# Shaping a minibinder for the phosphocarrier protein HPr

The target is a bacterial phosphocarrier protein of the HPr family, possibly one domain of it.

Target sequence: MPRARVTIQRGAGLHARPAAEFVKLANRFTASTKVRLNGRQADAKSILGILGLGANGGAEVELEVEGEDAEPALAALRDFLETPTE

Starting binder, 66 residues: SKEDRKFIRMASELADPFIKNPKAESYYRDEFAKINEMYNRVKGSKRAKKAKKRFDKKILKALDKL

Structure prediction before any mutation:
Amino acid sequence: MPRARVTIQRGAGLHARPAAEFVKLANRFTASTKVRLNGRQADAKSILGILGLGANGGAEVELEVEGEDAEPALAALRDFLETPTE
Amino acid sequence: SKEDRKFIRMASELADPFIKNPKAESYYRDEFAKINEMYNRVKGSKRAKKAKKRFDKKILKALDKL
Repeated sequence: MPRARVTIQRGAGLHARPAAEFVKLANRFTASTKVRLNGRQADAKSILGILGLGANGGAEVELEVEGEDAEPALAALRDFLETPTE
Repeated sequence: SKEDRKFIRMASELADPFIKNPKAESYYRDEFAKINEMYNRVKGSKRAKKAKKRFDKKILKALDKL
């Protein structure tokens, strides 16, 4: 039951292309990841859910990861969110 | 089942205009959330899973072109 609270450092948050990149990264792992924000949650592997979150830059999300590769998955997804990009 | 068909229809109806103008993402945000909640209710259905897989592929492709 690995969890992390992550502040999104990307200016665009999880919208448009950054959302697509996040979803593709999550799909590289067999672990399942839930992303929570403001009472909403989404499967990190689902672009439908991620776009529905409305996660802006500066938002604090909770990641919850389960599976054999949960530790590397959590680390990768957290690093993605915390890495500033243009 | 009627709920998985409703999900499939609503997802298709969202995907078509979004693919034409993905810059308008914020306009569709609440609709994405609504359809995601619908999917969660029918995700045991093979038909819904197949349709969702197709939906996600189309959306990701459109976003990659931005």

The target's site includes a largely nonpolar helical stretch (I47, L48, G49, L51 and G52), another helix bearing R17, A20 and K24, and loop residues H15, A16 and S46. Target R40 and Q41 lie on a strand. The binder meets the site mainly through helices 2 and 3.

All structures and binding effects here are computational predictions, with no experimental measurements behind them. Each variant is made from, and compared with, the current lead, initially the starting binder. Residues belong to the binder unless marked as the target's.

## E25->G and R29->M

Q: What happens when helix 2 gives up two charged side chains?

A: Predicted affinity is about the same, so the current lead stays. Glycine loses E25's hydrogen bonds to target H15 and the backbone of target A16, while methionine rests against target G54 as arginine does. Those bonds may contribute little overall.

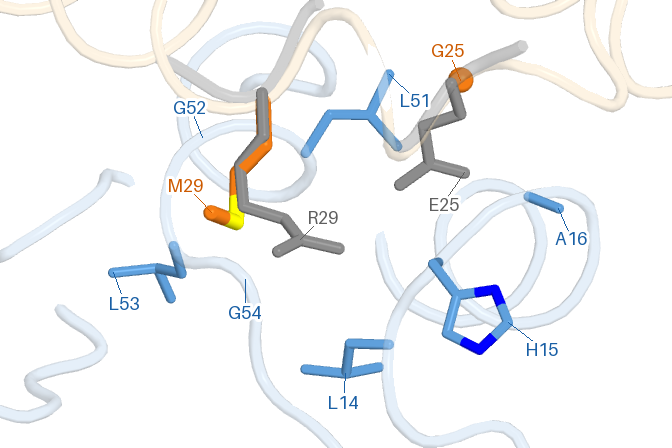
E25->G and R29->M near target H15, A16 and G54, with old side chains gray, new ones orange and target residues blue. These views use one predicted model apiece and draw its polar contacts as dashes; the text follows the consensus of the predictions, so the two can differ.

## D30->T and L63->V

Q: How does a shorter side chain at 63 in helix 3 fare alongside threonine in helix 2?

A: The pair is predicted to be neutral and is not kept. Valine still meets target A16 and A20 but no longer reaches target I47. Position 30 makes no lasting contact in either form.

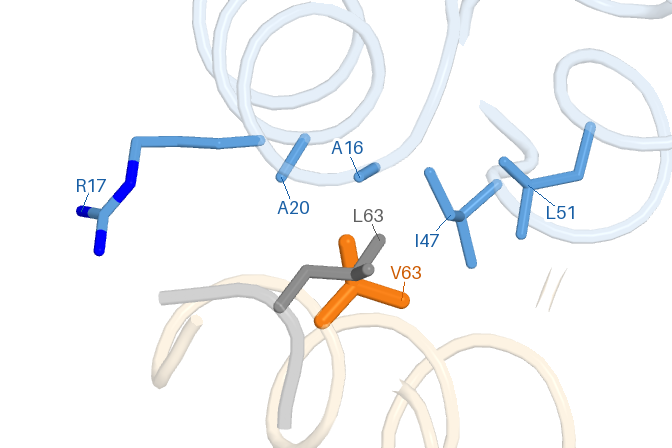
L63->V beside target A16, A20 and I47.

## I59->Y and L60->F

Q: What do two aromatic rings do in helix 3?

A: Predicted affinity is lower. Both rings touch target I47, and tyrosine adds a hydrogen bond to the backbone of target A16. However, L63 leaves target A20 and I47, and D64 loses its salt bridge to target K24. The added bulk may displace useful neighbors.

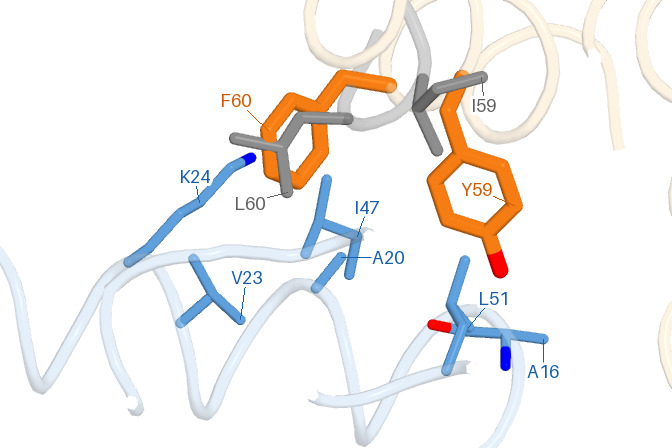
I59->Y and L60->F near target A16, K24 and I47.

## L60->I and L63->K

Q: What follows from replacing two helix 3 leucines with isoleucine and lysine?

A: This is predicted to be strongly deleterious, and the binder cannot be placed reliably. Both leucines cover target A20 and I47 in the current lead. A charge on that nonpolar patch is a plausible cause, though L60->I may contribute.

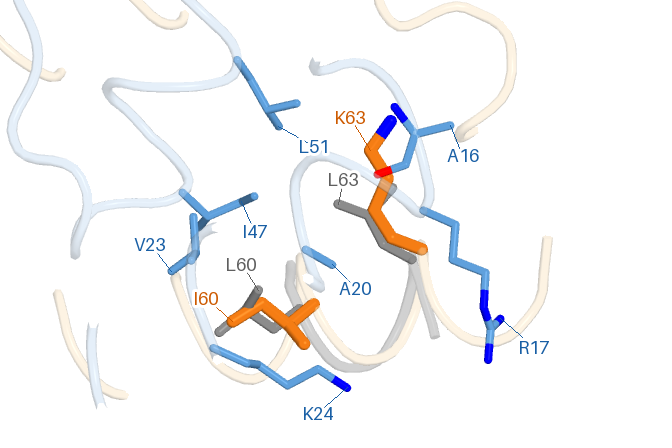
L60->I and L63->K with target A16, A20, V23 and I47.

## F7->A and A33->Y

Q: What if helix 1 loses a ring and helix 2 gains one?

A: Predicted affinity hardly moves, and the current lead stands. F7 only grazes target L48, so there is little contact to lose. Tyrosine keeps alanine's contact with target G52, reaches target R40 and hydrogen-bonds to the backbone of target Q41. Extra contacts need not bring a net gain.

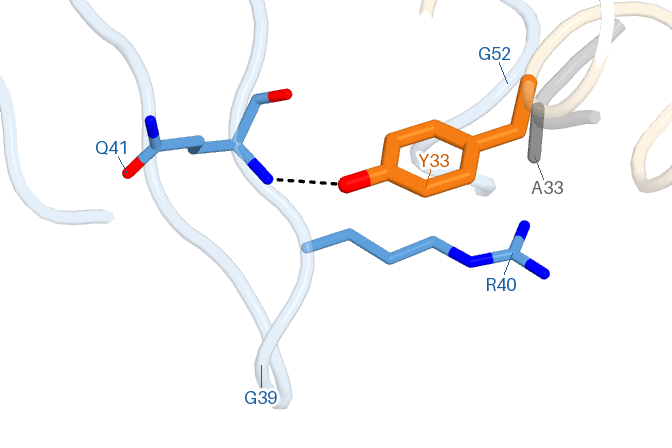
A33->Y near target R40, Q41 and G52.

## F32->Y and L66->K

Q: How do a hydroxyl on the helix 2 ring and a lysine at the chain's end fare?

A: Together they are predicted to be deleterious. Tyrosine lies against target L48 and L51 just as phenylalanine does, but its hydroxyl may be costly to bury among leucines. K66 brushes target R17, so repulsion between like charges could also matter.

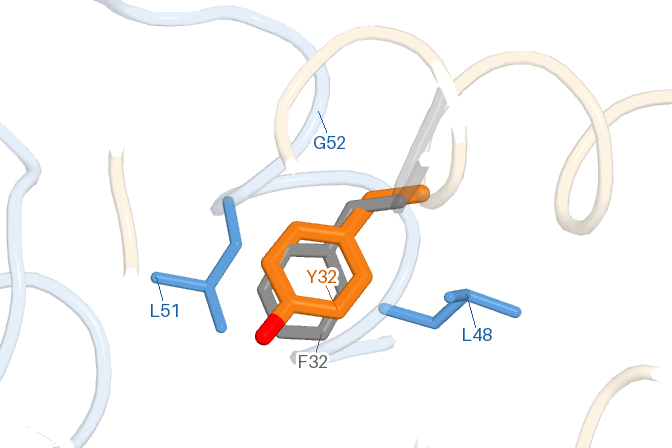
F32->Y beside target L48, L51 and G52.

## A33->I and K52->L

Q: What comes of placing branched nonpolar side chains in helices 2 and 3?

A: Predicted affinity is higher, and this variant becomes the current lead. Position 52 trades a hydrogen bond to target S46 for packing against target L48, while I33 spans target R40 and G52. N36 also gains hydrogen bonds to the target backbone at Q41 and G49. Better burial of nonpolar surface may explain the gain.

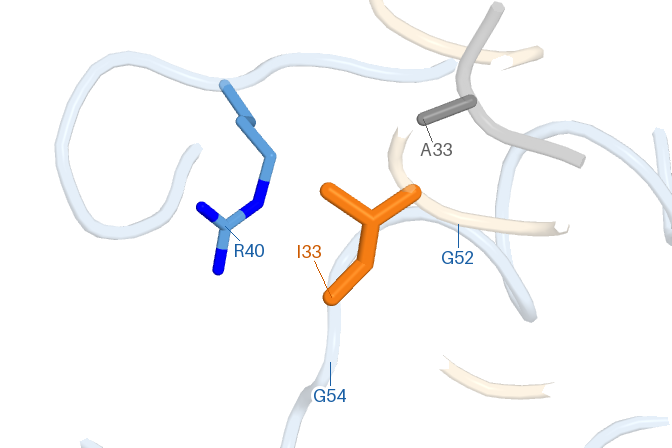
A33->I near target R40, G52 and G54.

## I35->A and L63->I

Q: What is the effect of trimming position 35 in helix 2 and moving the branch at 63?

A: The pair is predicted to be beneficial, and both substitutions enter the current lead. I63 retains target A16, A20 and I47 and adds target R17. Alanine draws back from target L48 while F32 gains contact there, so the smaller residue may let the ring settle.

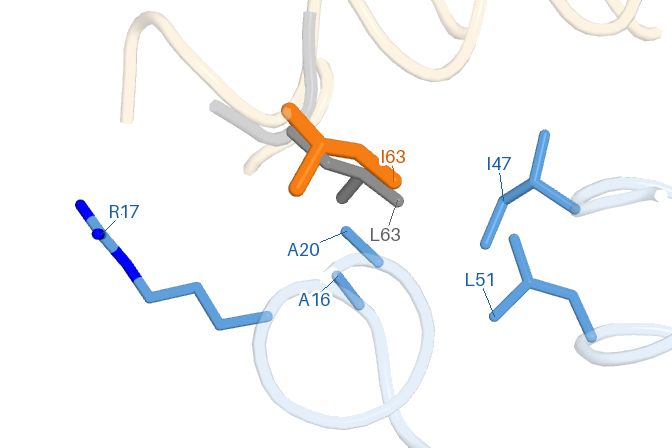
L63->I among target A16, R17, A20 and I47.

## R29->Y and I59->E

Q: How does the binder respond to tyrosine in helix 2 and glutamate in helix 3?

A: Predicted affinity is much lower, with no dependable bound arrangement. In the current lead, I59 sits against target I47 and L48, where a carboxylate would probably be poorly accommodated. Replacing R29, which hydrogen-bonds to target G54 and N56, with a ring may add to the cost.

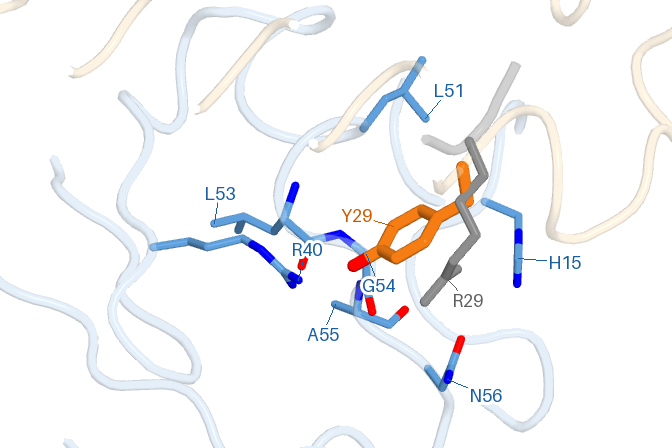
R29->Y overlaid on the current lead's pose, near target H15, G54 and N56.

## A11->S and L66->P

Q: What do serine in helix 1 and a terminal proline change?

A: They are predicted to be deleterious. Proline loses L66's packing and backbone hydrogen bond with target R17, whereas position 11 skims target L48 either way. L60 also leaves target V23 and I47, and D64 approaches the like-charged target E21, suggesting that helix 3 shifts.

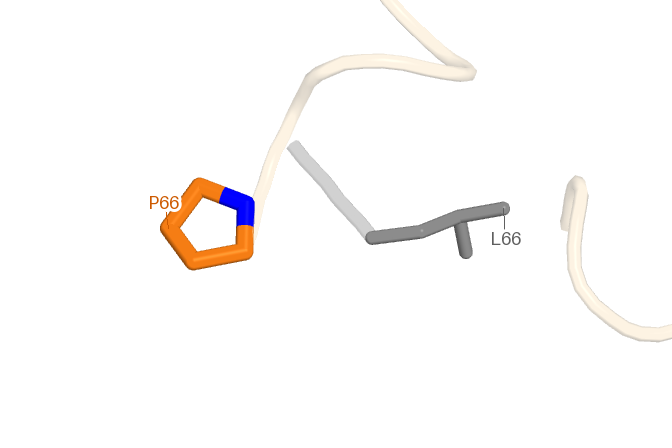
L66->P, with the earlier binder overlaid on the variant's pose and no target residue near enough to draw.

## I33->E and I63->L

Q: What if position 33 becomes acidic and 63 returns to leucine?

A: The combination is predicted to be neutral, so both isoleucines stay. Glutamate makes only glancing contact with target R40 and G52, and leucine gives up packing against target R17. This tolerance hints that K52->L and I35->A drive the earlier gains, though neither is tested alone.

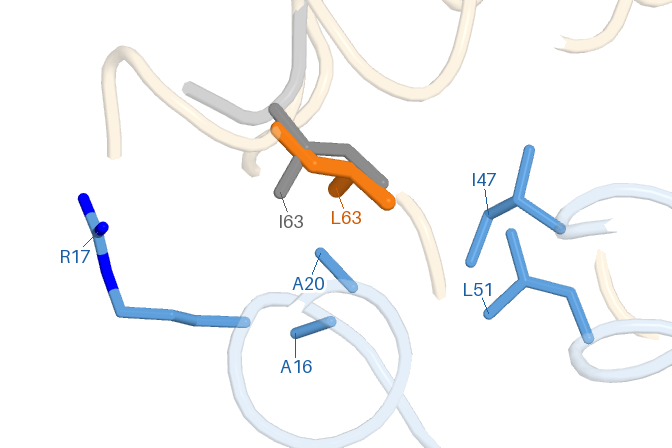
I63->L beside target A16, R17, A20 and I47.

## N36->T and D56->L

Q: What happens when two polar interface residues become threonine and leucine?

A: Predicted affinity is far lower, and no trustworthy complex emerges. In the current lead, D56 on helix 3 hydrogen-bonds to target S46 and the backbone of target I47 and L48, which a leucine side chain cannot do. N36 on helix 2 bonds to the backbone of target Q41. Either or both may hold the binder in register.

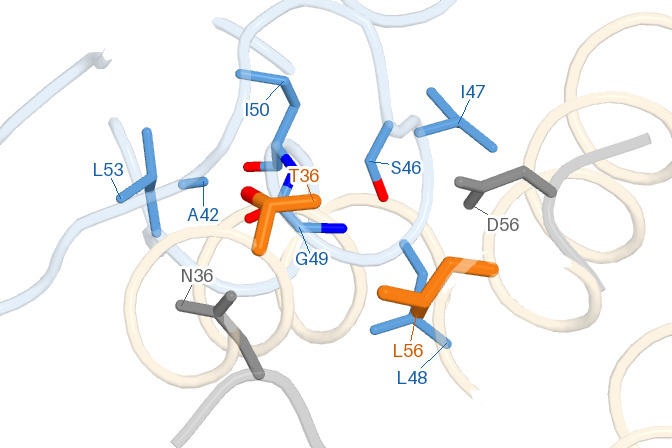
N36->T and D56->L overlaid on the current lead's pose, near target S46, I47, L48 and G49.

## F32->V and N40->T

Q: How do two small beta-branched residues fare in helix 2?

A: They are predicted to be strongly deleterious. Valine still touches target L48 and L51 but offers less surface than the ring, and threonine loses N40's hydrogen bond to the backbone of target Q41. Both changes could contribute, as could the modest helix preference of these residues.

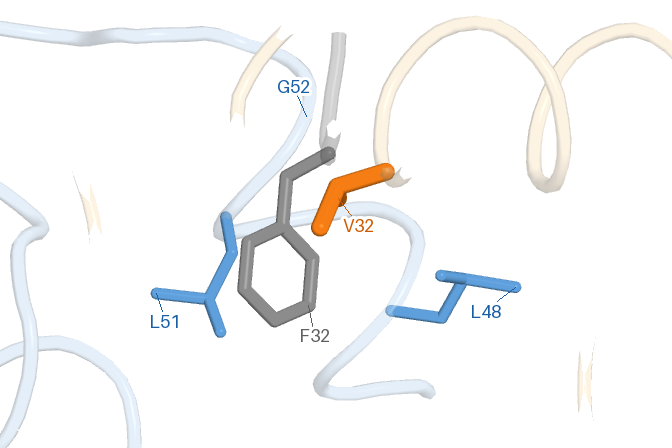
F32->V near target L48, L51 and G52.

## E25->M and L52->E

Q: What results from removing an acid in helix 2 and adding one in helix 3?

A: The variant has much lower predicted affinity. Methionine adds contact with target L51, but E52 abandons target L48 and hydrogen-bonds to target S46, while D56 loses its own bond to that serine. The two acids may repel each other and compete for one partner.

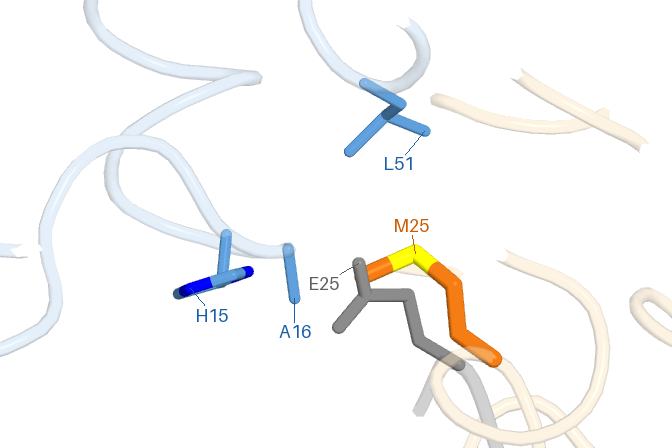
E25->M beside target H15, A16 and L51.

## A35->S and L60->W

Q: What do serine at 35 and tryptophan at 60 do?

A: A strongly deleterious effect is predicted. Tryptophan meets target V23 and K24 but loses leucine's contacts with target A20 and I47, and D64's salt bridge to target K24 disappears. Serine, like alanine, only skirts target L48, so the large ring seems the likelier cause.

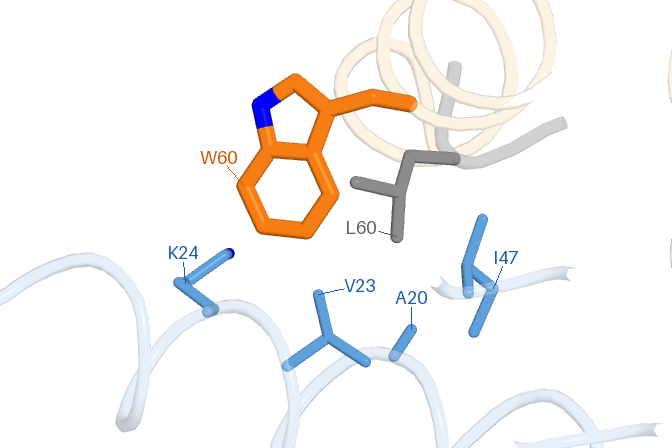
L60->W among target A20, V23, K24 and I47.

## A15->V and R29->Q

Q: What follows from valine in helix 1 and glutamine in helix 2?

A: Predicted affinity is much higher, making this variant the current lead. Glutamine hydrogen-bonds to the backbone of target L51, replacing arginine's bonds to target G54 and N56. Valine just reaches target L48 and might also firm up the binder's core. The contacts alone do not explain so large a gain.

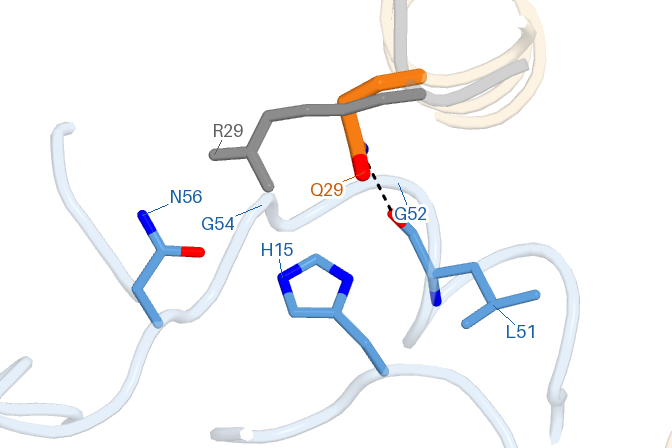
R29->Q near target L51, G54 and N56.

## F32->I and K43->Y

Q: How does isoleucine at 32 fare alongside tyrosine in the loop after helix 2?

A: This pair is predicted to be strongly deleterious. Tyrosine removes a positive charge near target K34 but finds no stable contact. Isoleucine still meets target L48 and L51, while A35 loses target L48 and N36 loses target G49. As with valine, a branched side chain may be a poor replacement for the ring.

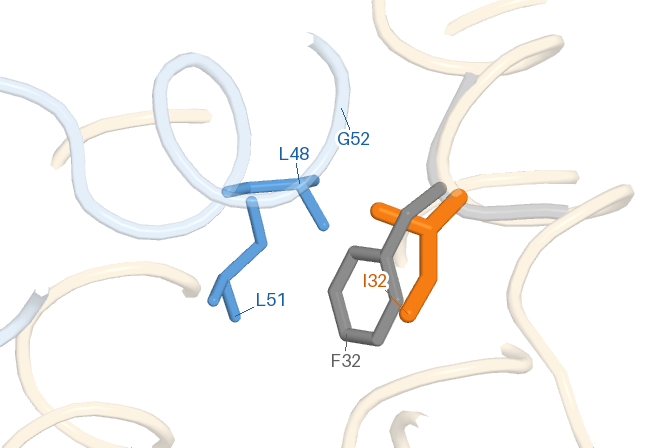
F32->I beside target L48, L51 and G52.

## The resulting design

The best design overall carries A15->V, R29->Q, A33->I, I35->A, K52->L and L63->I. Its predicted affinity is much higher than the starting binder's, and its interface is modelled with confidence.

Final sequence: SKEDRKFIRMASELVDPFIKNPKAESYYQDEFIKANEMYNRVKGSKRAKKALKRFDKKILKAIDKL

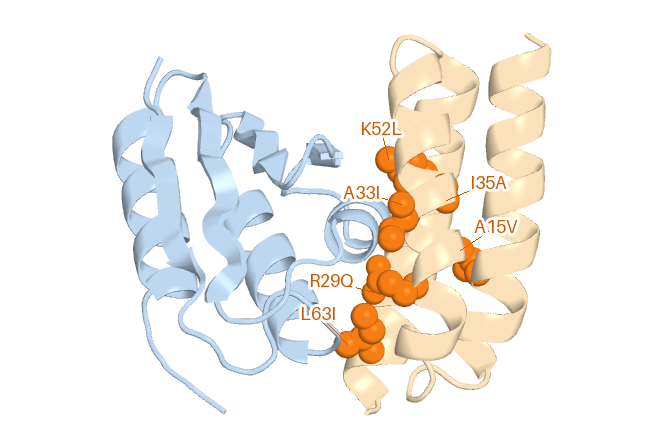
The whole final complex, with the target pale blue, the binder pale orange and side chains that differ from the start as orange spheres.

## What this target wants

The predictions favor nonpolar cover over target A16, A20, I47, L48 and L51: phenylalanine at binder position 32, leucine at 52 and 60, isoleucine at 59, and an aliphatic residue at 63. Around this they favor polar partners, with D56 at target S46 and the adjoining backbone, N36 and N40 at target Q41, Q29 at target L51, and D64 opposite target K24. V15 and A35 each accompany a predicted gain, while position 33 tolerates varied chemistry.

Because substitutions come in pairs, individual contributions remain inferences. The predictions nevertheless favor avoiding charges at 59 and 63, an acid at 52, aromatic bulk at 60, tyrosine, valine or isoleucine at 32, and the loss of the hydrogen-bonding side chains at 36, 40 and 56.